# Shaping a nanobody against primosomal replication protein N

The target was primosomal replication protein N: MGTNRLSLSGVVKERSALRYTPVGLPALDLVIEHQSVVQEEGVPRKVTMDCKSVCIGTLAAQAQQLAMDEPVDFQGFLAPARNGRGLVFHITLIQRANPAVPD

The starting binder was a nanobody (VHH) of 118 residues: QLQLVESGGGLVQAGGSLRLSCTASGSTYYMGWFRQGPGKEREFVASIRWSDGSTYYADSVKGRFTISRDNAKNTLYLQMNSLKSEDTAVYYCAATDDDDPISAKFHWGKGTRVTVSS

Predicted structure:
Amino acid sequence: MGTNRLSLSGVVKERSALRYTPVGLPALDLVIEHQSVVQEEGVPRKVTMDCKSVCIGTLAAQAQQLAMDEPVDFQGFLAPARNGRGLVFHITLIQRANPAVPD
Amino acid sequence: QLQLVESGGGLVQAGGSLRLSCTASGSTYYMGWFRQGPGKEREFVASIRWSDGSTYYADSVKGRFTISRDNAKNTLYLQMNSLKSEDTAVYYCAATDDDDPISAKFHWGKGTRVTVSS
Repeated sequence: MGTNRLSLSGVVKERSALRYTPVGLPALDLVIEHQSVVQEEGVPRKVTMDCKSVCIGTLAAQAQQLAMDEPVDFQGFLAPARNGRGLVFHITLIQRANPAVPD
Repeated sequence: QLQLVESGGGLVQAGGSLRLSCTASGSTYYMGWFRQGPGKEREFVASIRWSDGSTYYADSVKGRFTISRDNAKNTLYLQMNSLKSEDTAVYYCAATDDDDPISAKFHWGKGTRVTVSS
């Protein structure tokens, strides 16, 4: 039993230049700014955080096109940062909150 | 401090061949080649995992370019055949300081110019 799934809404706060992984996949490093109110033991708690993230492969192109103020639903998994300090959110799906909204 | 020294660039006619070399001053995990054409962004060409020799190629060069290595000389090669004008670029040797196939980042050499004339 090994579930590692994260759903997180937010906006892109920072976005790196496109890079390539050692095996030739495109990669985009992001910082996602998240804000929510969650229930914990019946108490509403405000959560504000920045989440280090990465998009790999074809998803990197999609992430490049996101506007900085655009609210987005992200899904993926968590993994340790390669330097051992903290976690990185590996994004595997990007969903716009209002797909019918005209551009 | 890892140093990468490229050589072998030059002027070649379309359809011709050229072989690039790159010597690393120390241990590496992945080595590869990138290129940057005029007015374009740097793009991946090919890489090799030093430990097991696994190779990876950009689609635009598959079948025409061959990456290889000489472990004893700590040297990377790129054999470029059937060259086209769109292969004109500065070619950069690159290496990683980490064996992670996703998160490792490349360090770059100074580059060697390849010009393919029609």

The site centered on target residues R19 to G24, where strand segments flank a loop carrying P22 and V23. It also took in the target's strand residues D29, V54, I56, P80, V88 and H90, and its loop residues R82 and N83. Numbering runs sequentially along each chain and follows no antibody scheme.

All structures and binding effects described here were computed, and only experiments could confirm them. Each variant was made from, and compared with, the best design so far, called the reference. Its mutations were carried forward only if it became the new reference.

## The CDR3 loop

I102->V left predicted binding about the same. This position lies in CDR3, the binder's third variable loop, where isoleucine rested against target I56. Valine, one carbon smaller, kept that contact and added a backbone hydrogen bond to target R19. The bond brought no clear advantage, and the starting design remained the reference.

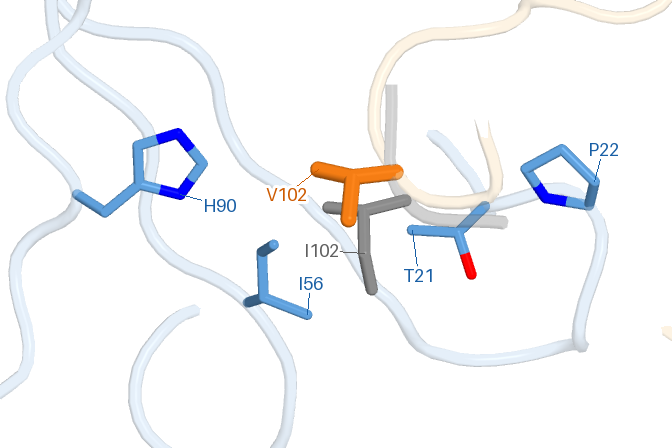
I102->V is shown with the old side chain in gray, the new one in orange, and target T21, P22, I56 and H90 in blue. In every panel, a dashed line is a polar contact in that particular model; the description keeps to bonds found in a majority of the models.

D97->G was strongly disfavored by the calculation. Binder D97 had no persistent contact with the target, yet the variant could not be placed reliably on the site, so the contacts do not explain the result. Glycine makes a backbone more flexible and may have loosened the shape of CDR3.

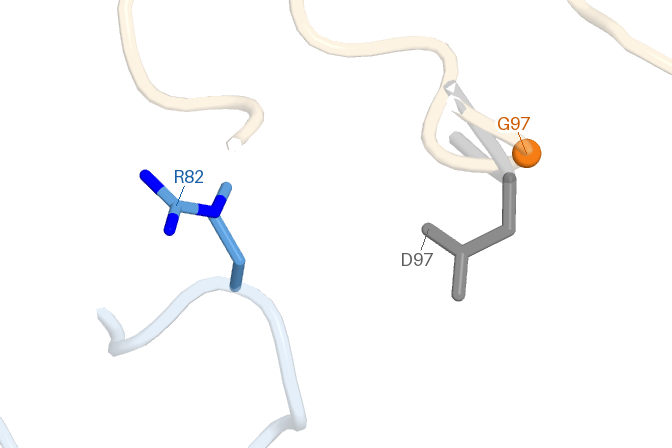
D97->G is shown with target R82.

P101->Y + A104->Y was predicted to impair binding severely. Binder P101 had only grazed target T21, P22 and V23, while A104 sat against target P22. With the tyrosines, no dependable binding arrangement emerged. Crowding by the large rings or loss of proline's rigidity could be responsible, but the pair did not separate these effects.

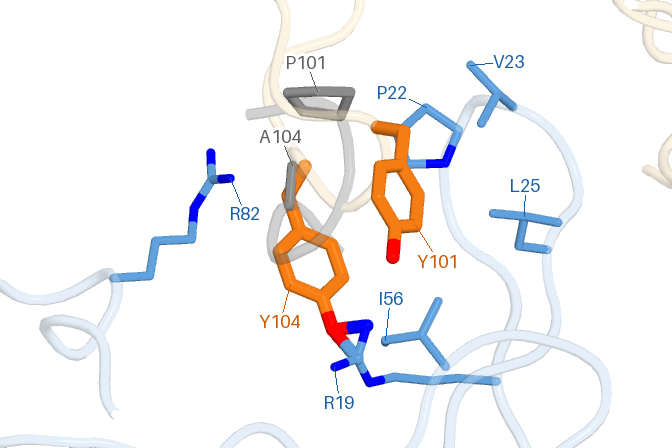
P101->Y + A104->Y is shown with target R19, P22, V23, L25, I56 and R82.

## The surface around target P22 and V23

Y30->P made the nanobody far less likely to bind, by the model. The tyrosine, in the binder's first variable loop, had lain against target P22, and the variant had no well-defined position on the target. Aromatic faces pair well with proline rings, so losing that pairing probably mattered, although the new proline may also have distorted the binder's backbone.

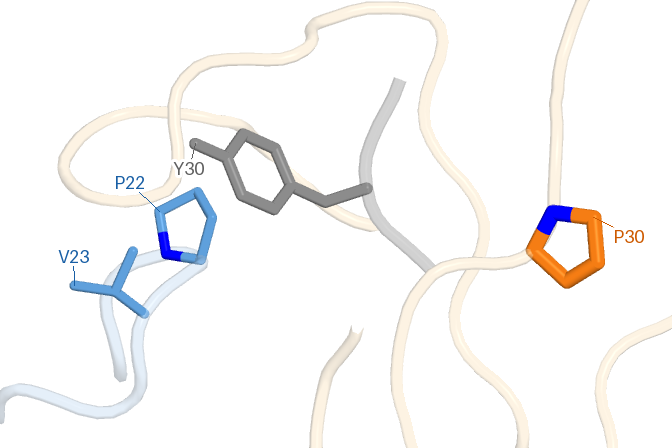
Y30->P is overlaid on the reference pose beside target P22 and V23.

Y56->L + A104->R was heavily disfavored by the calculation. Binder Y56 had covered target V23 and A104 had met target P22, but the new complex was too uncertain to read. A long, charged arginine plausibly fits poorly where a methyl group met a nonpolar ring, though the lost tyrosine could also account for the result.

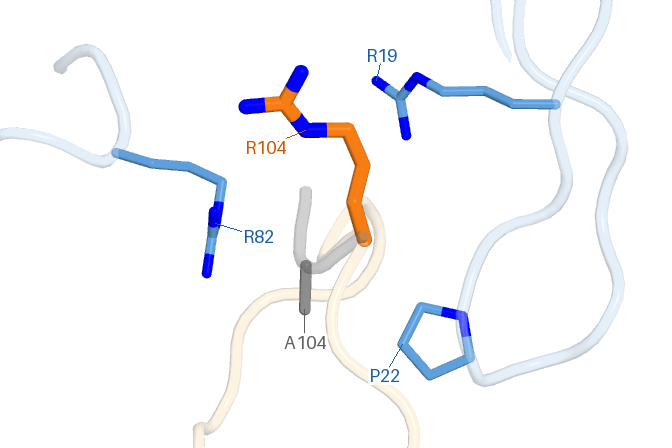
A104->R is shown with target R19, P22 and R82.

## CDR3 along the target's strands

I102->V + K105->R was predicted to improve binding and became the reference. Binder K105 had leaned on target R19 despite their shared positive charge. Arginine kept that contact and added a salt bridge to target D29, perhaps through the reach of its broad guanidinium group. Binder V102 again made its backbone hydrogen bond to target R19, and now touched target V54 as well as I56. Since I102->V alone had been neutral, the gain probably came from arginine, by itself or in cooperation with valine.

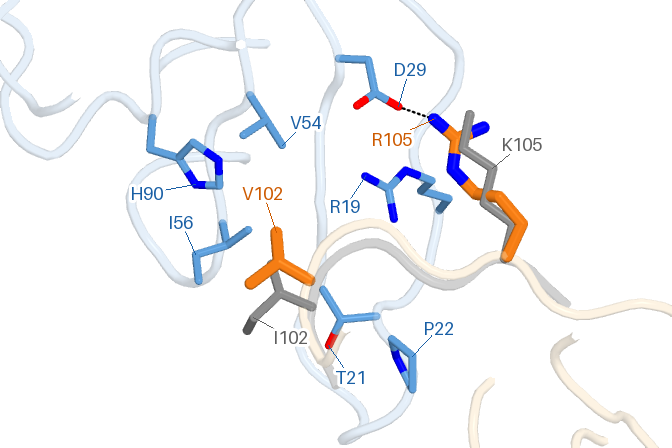
I102->V + K105->R is shown with target R19, T21, P22, D29, V54, I56 and H90.

A104->G was neither favored nor disfavored by the calculation, and the reference stood. Alanine had pressed against target P22, whereas glycine only brushed target R19, Y20 and P22. Elsewhere, binder V102 lost contact with target V54, and binder R105 came near the like charge of target R82. The alanine methyl group therefore seemed dispensable.

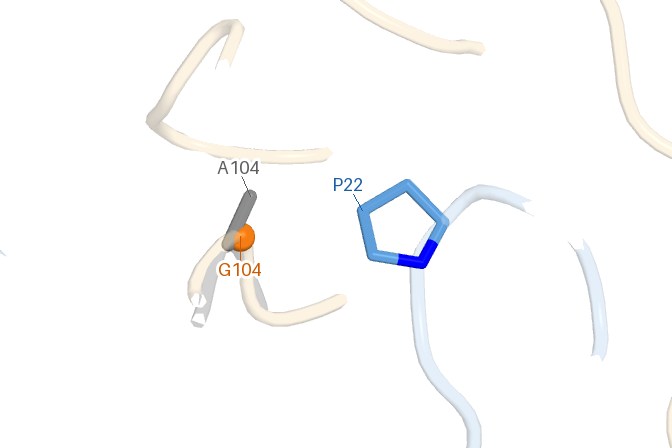
A104->G is shown with target P22.

## The target's P22 and R82 loops

Y30->F + D100->K was predicted to impair binding. Phenylalanine preserved the contacts that binder Y30 made in this reference with target P22 and V23, and position 100 still just skimmed P22. However, binder D98 lost its salt bridge to target R82, and V102 lost target V54. Reversing a charge near an arginine-bearing site may have shifted CDR3, but a role for the missing tyrosine hydroxyl could not be excluded.

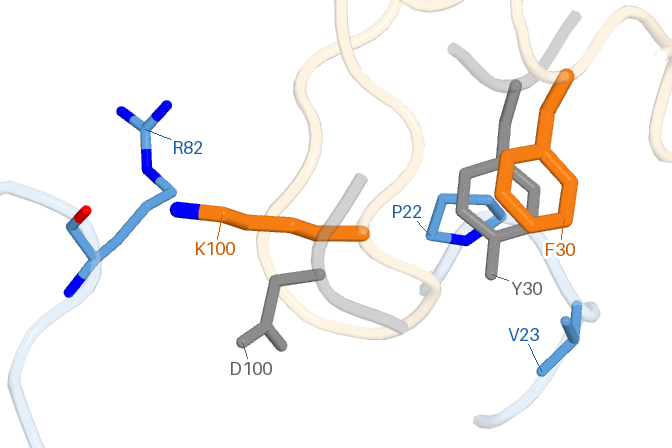
Y30->F + D100->K is shown with target P22, V23 and R82.

S47->I + T96->R was much less likely to bind, by the model. Binder S47 had hydrogen-bonded to the backbone of target P22, and T96 had nestled against the same proline. The variant gave no trustworthy complex. Isoleucine lacks serine's hydroxyl and arginine needs far more room than threonine, so either could have spoiled the fit.

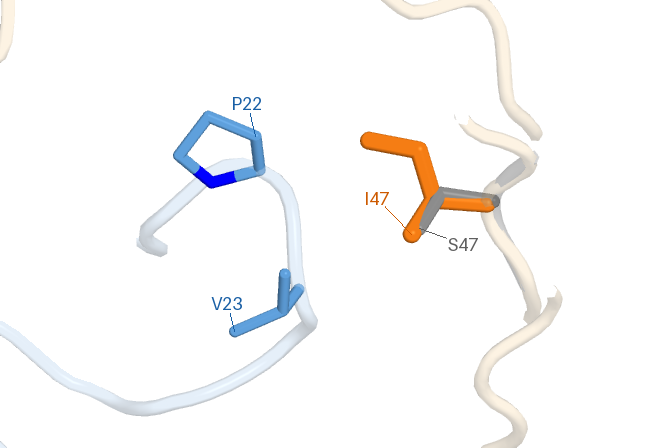
S47->I is overlaid on the reference pose beside target P22 and V23.

With D100->N + F106->S, predicted binding fell sharply. Binder D100 had made only glancing contact with target P22, while F106 lay firmly against it. Afterward, the binder's placement was unresolved. Replacing a large nonpolar ring with a small polar group seems the likelier cause, although neither mutation was tested alone.

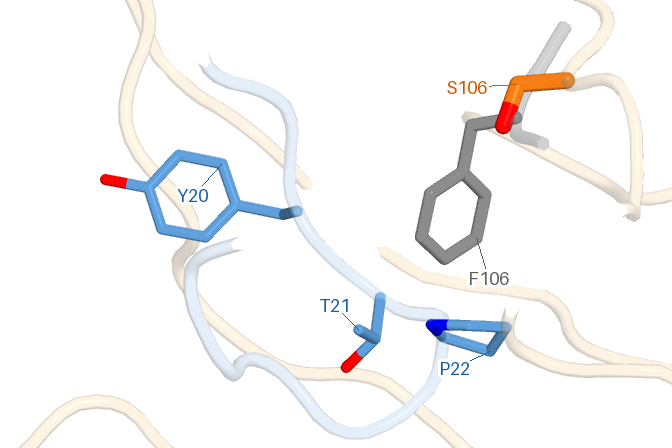
F106->S is overlaid on the reference pose beside target Y20, T21 and P22.

Y56->S + D98->T was disfavored by the calculation. Serine still reached target V23, as tyrosine had, though it offers much less surface. Threonine gave up the salt bridge from binder D98 to target R82 and found no lasting contact, and binder V102 slipped away from target V54. Both the reduced cover and the lost charge may have contributed.

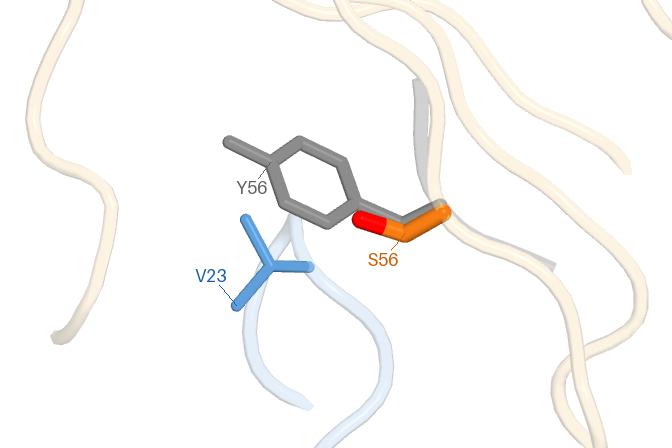
Y56->S is shown with target V23.

Y56->L + T96->M was predicted to impair binding greatly. The original binder residues had met target V23 and P22, respectively, and their replacements left no credible docking arrangement. Methionine, like arginine earlier, may be too long for position 96. However, Y56->L had also appeared in a strongly disfavored pair, so the cause remained ambiguous.

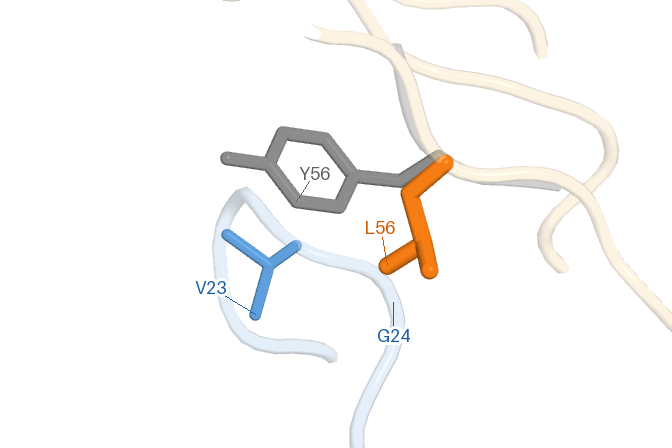
Y56->L is overlaid on the reference pose beside target V23 and G24.

For Y30->L + Y56->L, the model made binding far less likely. Between them, these binder tyrosines had covered target P22 and V23, and with leucines the complex was poorly defined. Leucine is hydrophobic but branched, which suggests that at least one of these positions benefits from a flat ring.

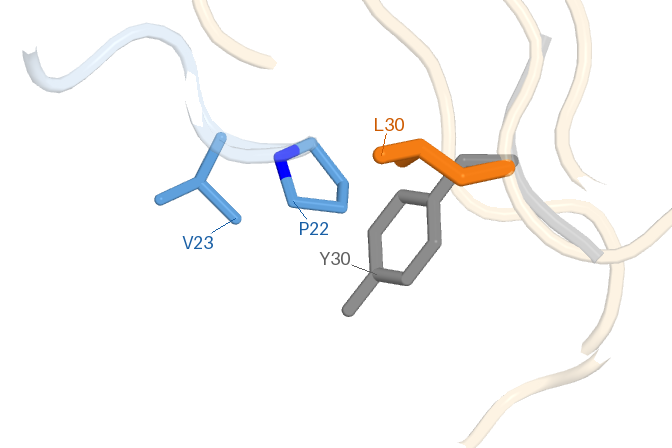
Y30->L is overlaid on the reference pose beside target P22 and V23.

T96->S + D98->W was disfavored by the calculation. Serine, lacking threonine's methyl group, lost the contact with target P22. Tryptophan lay along target R82 and N83 in place of the salt bridge to R82, and binder R105 drew near that arginine's positive charge. The added surface apparently did not make up for these changes.

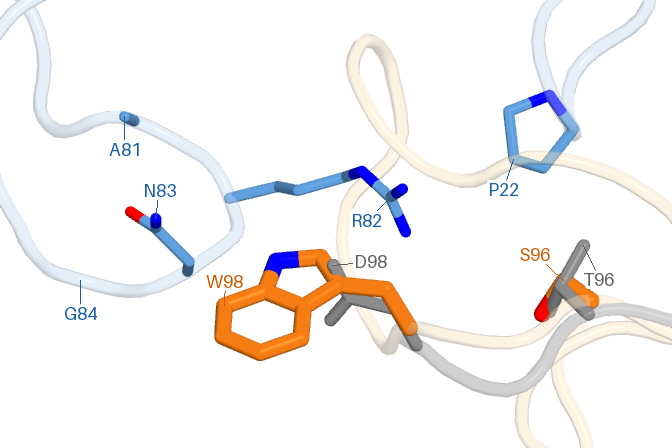
T96->S + D98->W is shown with target P22, A81, R82, N83 and G84.

## CDR3 beside target R19 and R82

S103->E was favored by the calculation and joined V102 and R105 in a new reference. Serine had simply touched target R82. Glutamate kept that contact, added a backbone hydrogen bond to R82 and reached target V88. Its greater length probably improved the fit. The negative charge may also have suited the nearby arginines, although it formed no salt bridge in this variant.

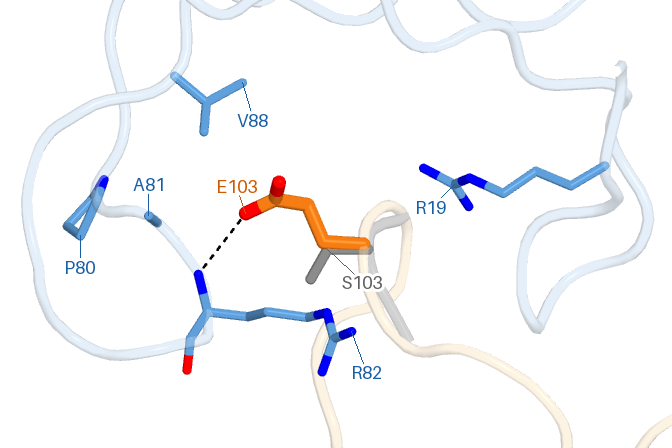
S103->E is shown with target R19, P80, A81, R82 and V88.

A104->G + F106->W was predicted to improve binding and became the reference. Tryptophan retained phenylalanine's contact with target P22 and added hydrogen bonding to the backbone of target Y20 and T21; its indole ring has an NH donor that phenylalanine lacks. Glycine traded alanine's close contact with target P22 for a light touch on R19 and P22. Binder E103 gained a salt bridge to target R19, and R105 settled against target R82. Because A104->G had been neutral in an earlier reference, tryptophan was the likelier source of the gain, but glycine may have made room for it.

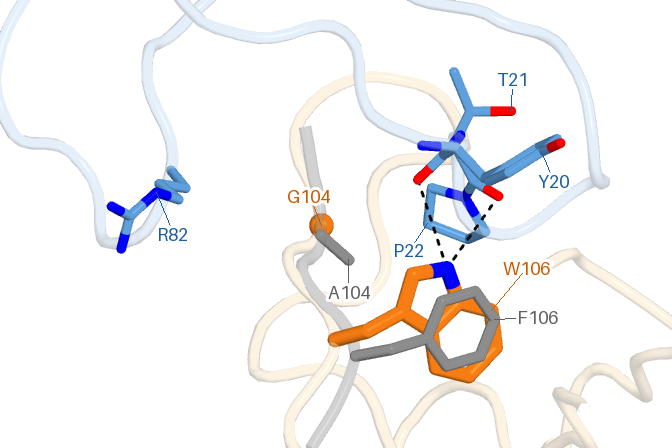
A104->G + F106->W is shown with target Y20, T21, P22 and R82.

## The whole interface

The best design overall carried I102->V + S103->E + A104->G + K105->R + F106->W: QLQLVESGGGLVQAGGSLRLSCTASGSTYYMGWFRQGPGKEREFVASIRWSDGSTYYADSVKGRFTISRDNAKNTLYLQMNSLKSEDTAVYYCAATDDDDPVEGRWHWGKGTRVTVSS

The calculation favored it strongly over the start, and its interface was predicted with confidence. In this complex, binder D97 formed the salt bridge to target R82, while D98 lay against R82 and hydrogen-bonded to the backbone of target N83.

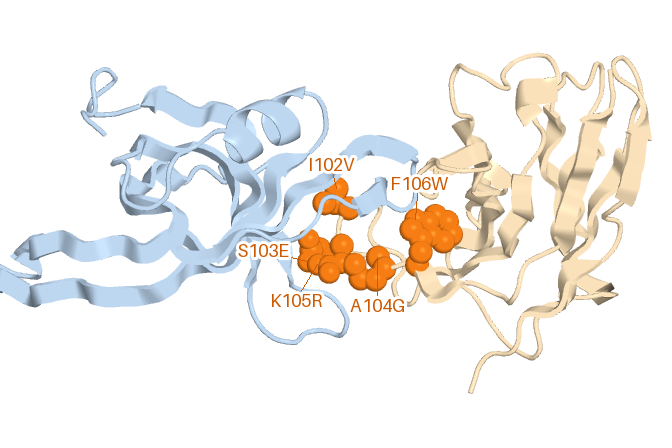
The final complex is shown with the target in pale blue, the binder in pale orange, and side chains that differ from the start as orange spheres.

The predictions favor a close, largely aromatic enclosure for target Y20 to G24, built from binder Y30, F34, F44, Y56 and W106. Within it, they favor a small hydrogen-bond donor at binder position 47, threonine at 96 and a ring that can also donate a hydrogen bond at 106. Along the rest of CDR3, they favor aspartates at 97 and 98 near target R82, a branched nonpolar residue at 102 against target I56, glutamate at 103 near target R19 and R82, alanine or glycine at 104, and arginine at 105 for target D29.

They argue most directly against proline at binder position 30 and glycine at 97. Less certainly, because the evidence came from paired mutations, they also discourage bulky residues at 47, 96 or 104, loss of the rings at 56 or 106, and removal of negative charge from CDR3.